# Editing an antibody Fv against a bacterial ASCH domain-containing protein

The target, an ASCH domain-containing protein from bacteria: MKTAHLVILKRPYLAAILAGSKTVEFRLTKDRRAPFGCVKSGHTLYLKQSSGPVLATATVARVHTEENLTPARIRELKSCYNNEIQGPDTYWAARENANYATLIWLKDIKKIPPRTIQKTDQRPWVVLTEKENFGLL

The starting antibody Fv: VH: EVQLQQSGTVLARPGTSVKMSCKASGYLFDVQDMHWVKQRPGQGLEWIGSIDPKNGKTNYKQKFKGKAKLTAVTSASTAYMEVNSLTNEDSAVYYCTRDKGNGRLDYWGQGTLVTVSA VL: DIQMTQTTSSLSASLGDRVTIGCRASQDISNFLNWYQQKPDGAVRLLIYYASRLQSGVPSRFSGSGSGTHFSLTISNLEQEDIGTYFCHQGYDSPLTFGSGTKLEIK

The site combines a helical region of the target (Arg73, Glu76, Leu77, Cys80, Tyr81, Glu84), strand residues (including Arg62, His64, Thr65 and Trp105 to Lys107) and loop residues (Gly20, Ser21, Thr23, Asp108). Antibody residues are labelled VH or VL and numbered sequentially along each chain.

All structures here, and all verdicts on whether an edit strengthens, weakens or maintains binding, come from computation rather than measurement. Each variant is built on and compared with the best design so far, called the template.

## 1. VL p.Tyr92Leu

Q: VL Tyr92, in CDR-L3, lies against target Lys107 and Asp108, hydrogen-bonding to the former through its backbone and the latter through its side chain. What happens with leucine here?

A: Predicted affinity is lower, and the template stays. The variant cannot be placed reliably on the target. Leucine has neither ring nor hydroxyl, so losing the bond to target Asp108 is a plausible cause.

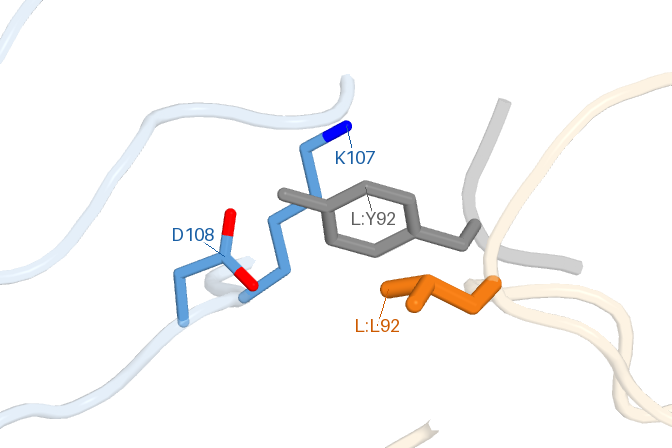
VL p.Tyr92Leu beside target Lys107 and Asp108, with the old side chain gray, the new one orange and target residues blue. Dashes in these pictures mark polar contacts in a single prediction; only those that persist from model to model count as bonds in the text.

## 2. VL p.Tyr50Phe

Q: VL Tyr50, in CDR-L2, rests on target Thr23. What does removing its hydroxyl do?

A: The edit is expected to enhance affinity and enters the template. Phenylalanine keeps the contact, suggesting that the ring is what suits target Thr23, perhaps at a smaller cost in shedding water. Elsewhere, VH Lys54 leaves target His64 and VH Asn102 loses its hydrogen bond to target Leu106, so contacts alone do not explain the gain.

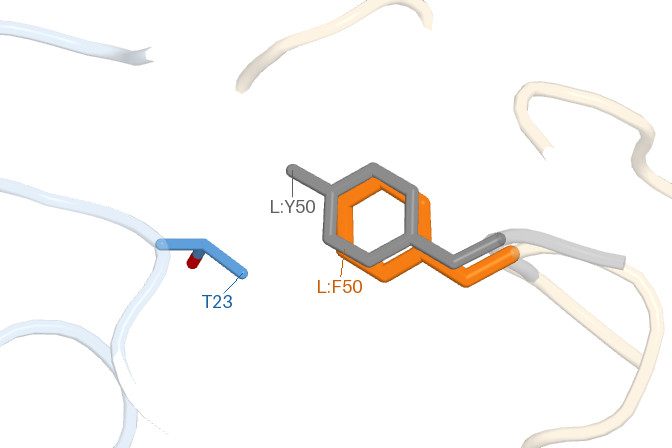
VL p.Tyr50Phe with target Thr23.

## 3. VL p.Tyr92Phe

Q: VL Tyr92 still hydrogen-bonds to target Lys107 and Asp108 and leans on the latter. How does phenylalanine fare at this position?

A: Predicted affinity is much lower, so tyrosine remains. No dependable binding geometry emerges. Since only the hydroxyl is removed, its hydrogen bond to the carboxylate of target Asp108 probably matters.

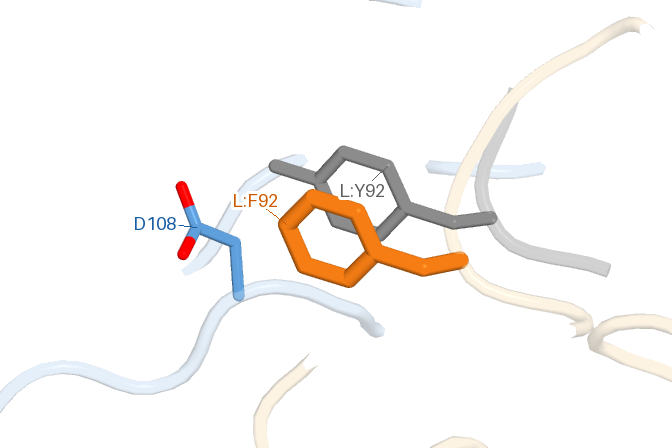
VL p.Tyr92Phe with target Asp108.

## 4. VL p.Phe50Asn

Q: The ring of VL Phe50 sits against target Thr23. What if a small, polar asparagine replaces it?

A: This is expected to reduce affinity, and phenylalanine is kept. Asparagine only grazes target Gly20 and Thr23. VH Asn102 regains its bond to target Leu106, but VL Arg53 loses its bond to target Gly20. A broad, nonpolar ring seems to cover this loop better than a short amide.

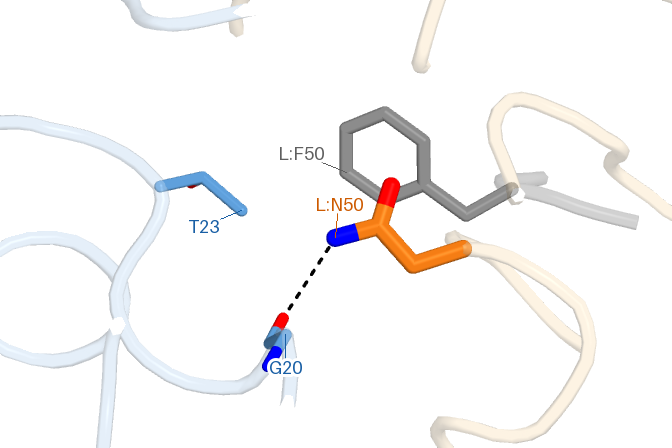
VL p.Phe50Asn with target Gly20 and Thr23.

## 5. VH p.Val31Thr

Q: VH Val31, in CDR-H1, nestles against target His64 and Tyr81 while its backbone hydrogen-bonds to target Arg62. What follows from a change to threonine?

A: Predicted affinity is far lower, and the edit is dropped. The bound arrangement is uncertain. Threonine has nearly valine's shape but trades a methyl for a hydroxyl, which suggests that this aromatic patch prefers a nonpolar partner.

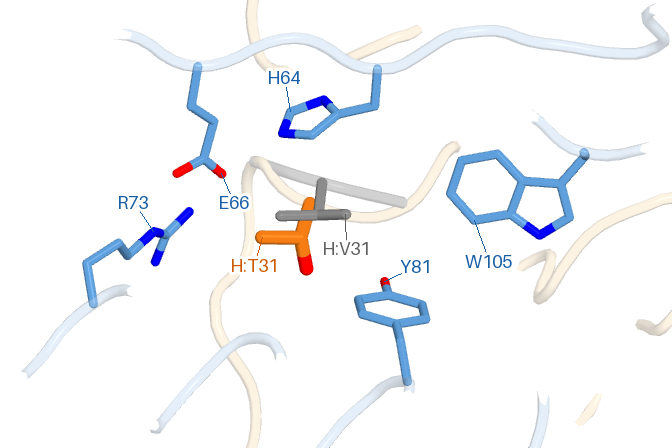
VH p.Val31Thr, overlaid on the template's pose, with target His64, Glu66, Arg73, Tyr81 and Trp105.

## 6. VH p.Gly101Trp and VL p.Arg53Asn

Q: VH Gly101, in CDR-H3, just brushes target Trp105, and VL Arg53, in CDR-L2, hydrogen-bonds to the backbone of target Gly20. What do tryptophan and asparagine, respectively, do here?

A: Together they are expected to reduce affinity sharply, and neither is kept. There is no trustworthy pose to inspect. Tryptophan may crowd the interface or distort a loop that needs glycine's flexibility, but the effects of the edits cannot be separated.

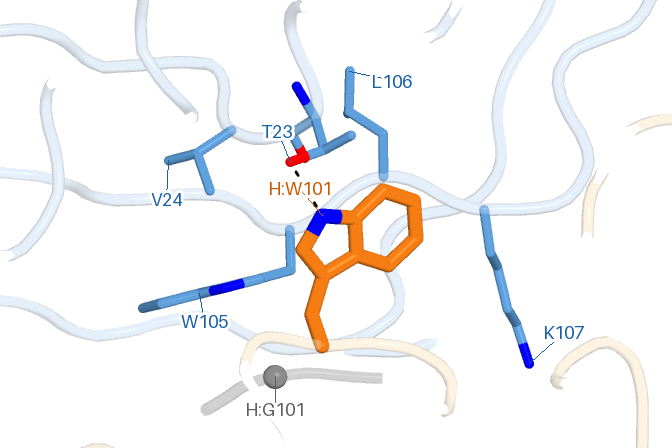
VH p.Gly101Trp with target Thr23, Val24, Trp105, Leu106 and Lys107.

## 7. VH p.Asp33Asn and VL p.Phe32Glu

Q: VH Asp33, in CDR-H1, lies against target Arg62 in a salt bridge, while VL Phe32, in CDR-L1, rests on target Lys107. What comes of neutralizing the first and making the second acidic?

A: Predicted affinity is much higher, and both edits join the template. VH Asn33 stays against target Arg62 with a hydrogen bond, VL Glu32 lightly contacts target Leu106 to Asp108, and VH Asn102 recovers its bond to target Leu106.

VH Asp52 also pairs with target Arg62, so a neutral amide may be easier to bury there than another acid. The new glutamate may also attract target Lys107 from a distance. Neither edit can be credited alone.

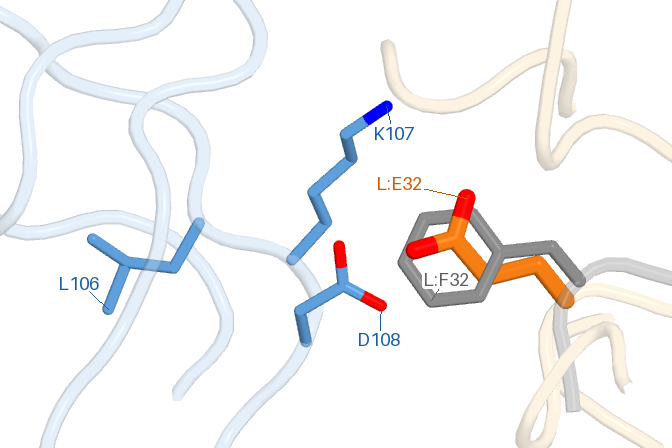
VL p.Phe32Glu with target Leu106, Lys107 and Asp108.

## 8. VH p.Leu28Phe

Q: VH Leu28, in CDR-H1, lies along the target's helical surface at Arg73, Glu76 and Cys80. How does phenylalanine compare?

A: It is expected to reduce affinity greatly, so leucine stays. Phenylalanine touches the same residues, leaving the drop unexplained by contacts. A flat, rigid ring may simply fit this surface less well.

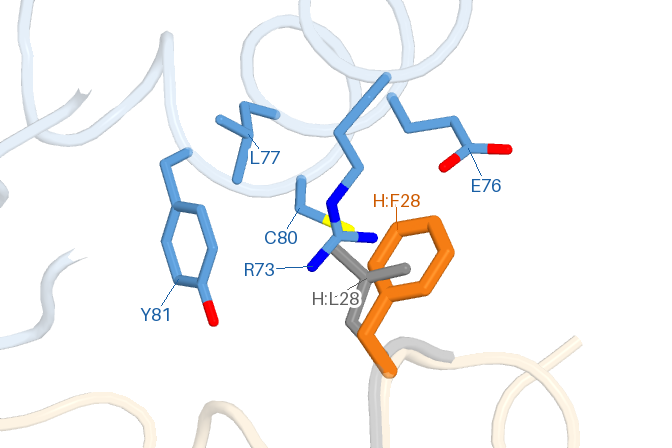
VH p.Leu28Phe with target Arg73, Glu76, Leu77, Cys80 and Tyr81.

## 9. VH p.Lys54Arg and VH p.Gly101Ile

Q: VH Lys54, in CDR-H2, hydrogen-bonds to the backbone of target Thr65, and VH Gly101 skims target Trp105. What happens when they become arginine and isoleucine?

A: The variant's predicted affinity is far lower, and the template is unchanged. Its contacts cannot be assigned with confidence. As in variant 6, a bulky residue replaces VH Gly101, hinting at limited room, although arginine could also be responsible.

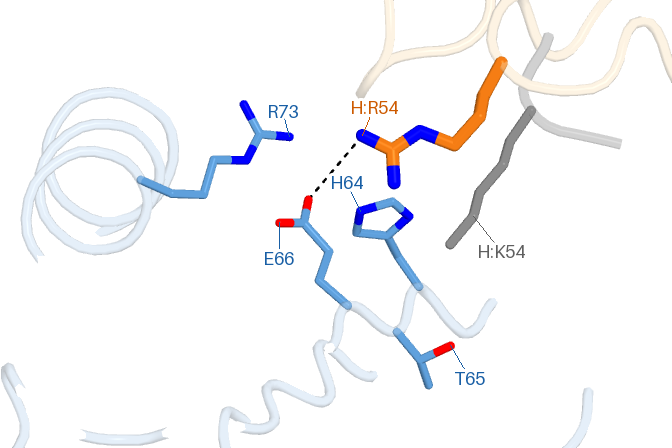
VH p.Lys54Arg with target His64, Thr65, Glu66 and Arg73.

## 10. VH p.Asn102Met

Q: VH Asn102, in CDR-H3, hydrogen-bonds to the backbone of target Leu106. What is the effect of methionine?

A: Predicted affinity is much lower, and asparagine is retained. The modelled complex is too uncertain to read. Methionine is longer and cannot donate that bond. Because variant 2 does well without the bond, size or polarity may matter too.

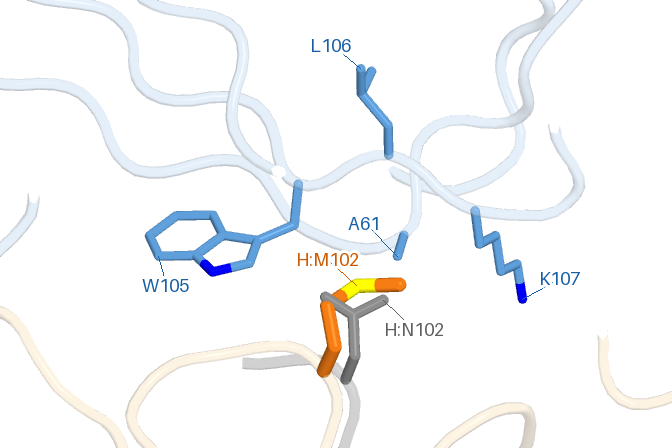
VH p.Asn102Met with target Ala61, Trp105, Leu106 and Lys107.

## 11. VH p.Asn33Asp and VL p.Arg53Asn

Q: VH Asn33 touches and hydrogen-bonds to target Arg62, while VL Arg53 bonds to the backbone of target Gly20 and rests on target Ser21. What if the first reverts to aspartate and the second becomes asparagine?

A: The pair is expected to reduce affinity and is set aside. VH Asp33 restores the salt bridge but no longer fits closely against target Arg62. VL Asn53 keeps the backbone bond but loses target Ser21. Looser packing at either position could explain the result.

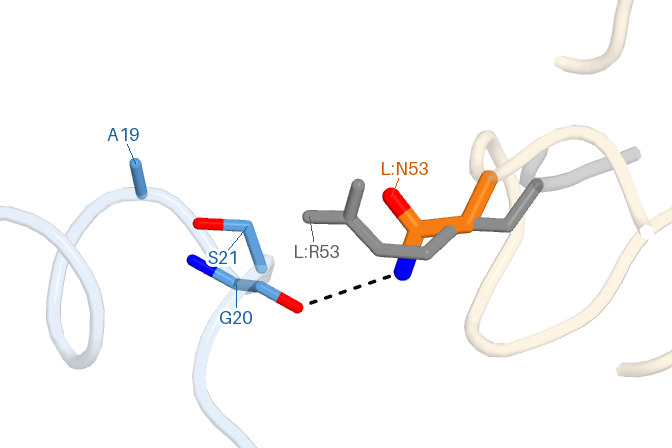
VL p.Arg53Asn with target Ala19, Gly20 and Ser21.

## 12. VH p.Arg104Gln and VL p.Tyr92Leu

Q: VH Arg104, in CDR-H3, forms a salt bridge with target Glu84, and VL Tyr92 hydrogen-bonds to target Lys107 and Asp108. How do glutamine and leucine fare in their places?

A: Predicted affinity is far lower, so neither is carried forward. Glutamine finds no lasting partner on the target. Leucine keeps its backbone bond to target Lys107 and touches target Asp108 without hydrogen-bonding to it.

VH Asp30 also loses its salt bridge to target Arg73, and VH Lys100 lets go of target Cys80 and Tyr81. New packing by VH Leu28, Val31 and Lys54 apparently cannot compensate. The leucine edit is unfavorable alone in variant 1, so glutamine's share is unclear.

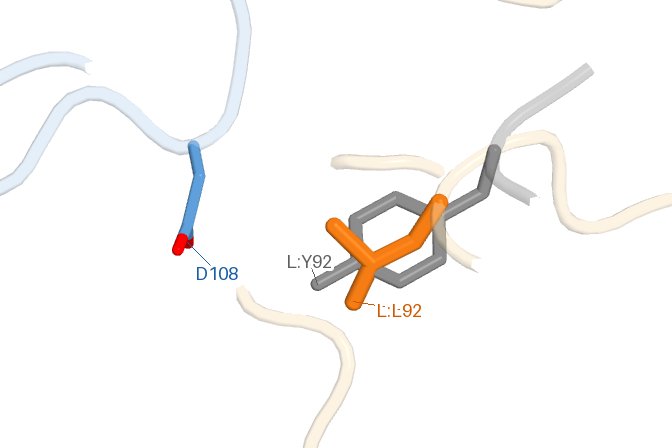
VL p.Tyr92Leu with target Asp108.

## 13. VH p.Gln32Asp

Q: VH Gln32, in CDR-H1, sits against target Tyr81 and hydrogen-bonds to it. What does a shorter, charged aspartate do?

A: Predicted affinity is higher, and this variant becomes the template. The contacts are unchanged, so they offer no direct explanation. A carboxylate may accept a stronger hydrogen bond from the tyrosine hydroxyl, and a shorter side chain has less freedom to lose on binding.

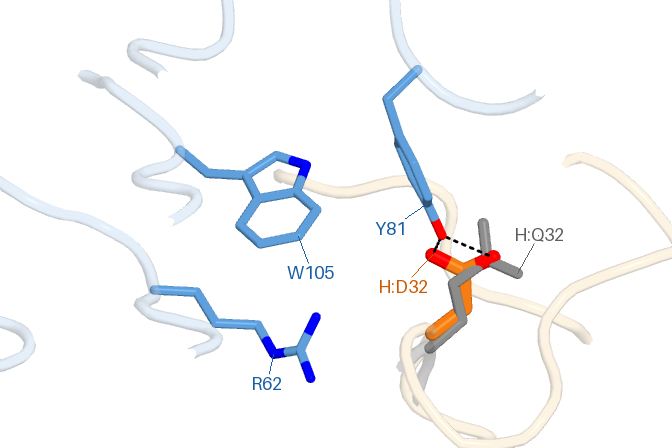
VH p.Gln32Asp with target Arg62, Tyr81 and Trp105.

## 14. VH p.Lys100Trp

Q: VH Lys100, in CDR-H3, runs along target Tyr81, pairs with target Glu84 and hydrogen-bonds to the backbone of target Cys80, while its own backbone bonds to target Trp105. What happens with tryptophan?

A: The edit is expected to reduce affinity substantially, and lysine stays. No reliable pose is found. Tryptophan probably cannot replace a slender chain that passes a ring and delivers a positive charge to an acid.

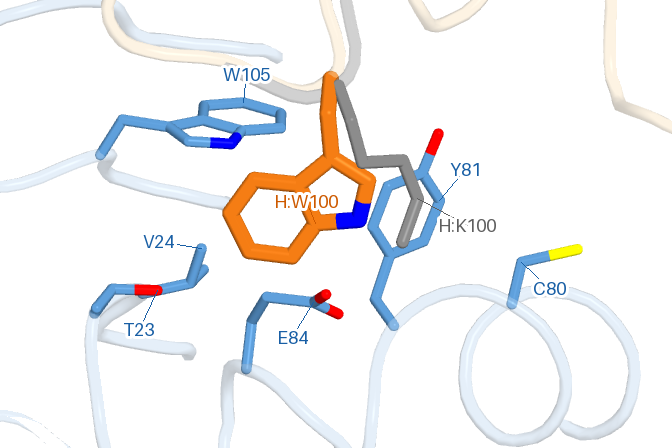
VH p.Lys100Trp, overlaid on the template's pose, with target Thr23, Val24, Cys80, Tyr81, Glu84 and Trp105.

## The resulting design

The best design overall is variant 13: VH: EVQLQQSGTVLARPGTSVKMSCKASGYLFDVDNMHWVKQRPGQGLEWIGSIDPKNGKTNYKQKFKGKAKLTAVTSASTAYMEVNSLTNEDSAVYYCTRDKGNGRLDYWGQGTLVTVSA VL: DIQMTQTTSSLSASLGDRVTIGCRASQDISNELNWYQQKPDGAVRLLIYFASRLQSGVPSRFSGSGSGTHFSLTISNLEQEDIGTYFCHQGYDSPLTFGSGTKLEIK

It carries VH p.Gln32Asp, VH p.Asp33Asn, VL p.Phe32Glu and VL p.Tyr50Phe. Its predicted affinity is much higher than the starting design's, and its interface is modelled with confidence.

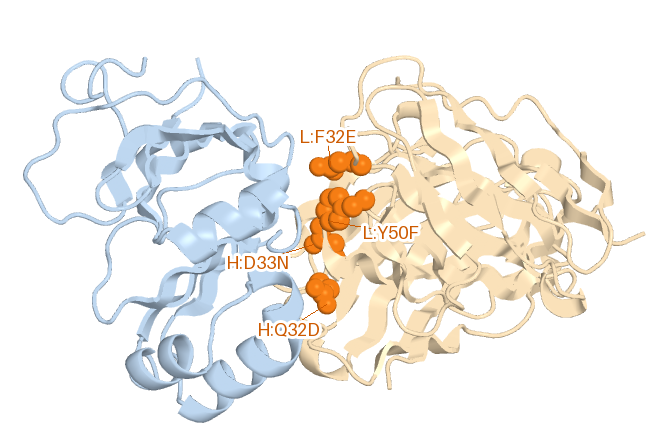
The whole final complex, with the target pale blue, the binder pale orange and side chains that differ from the start as orange spheres.

## What this target wants from a binder

Around target Tyr81, the predictions favor nonpolar VH Val31, a short hydrogen-bond acceptor in VH Asp32, and long, positive VH Lys100, which joins VH Arg104 at target Glu84. Aliphatic VH Leu28 suits the adjoining helical surface, and polar VH Asn102 suits the backbone at target Leu106.

At the target's loops, they favor a plain ring at VL position 50 but a hydroxyl-bearing ring at VL position 92, so the same edit can have opposite effects depending on its partner. Neutral VH Asn33 and acidic VL Glu32, facing target Arg62 and Lys107, are favored as a pair.

The predictions argue against aromatic replacements at VH positions 28 and 100, a hydroxyl at VH position 31 and methionine at VH position 102. More tentatively, since these edits appear only in combinations, they discourage enlarging VH Gly101 or shortening VL Arg53.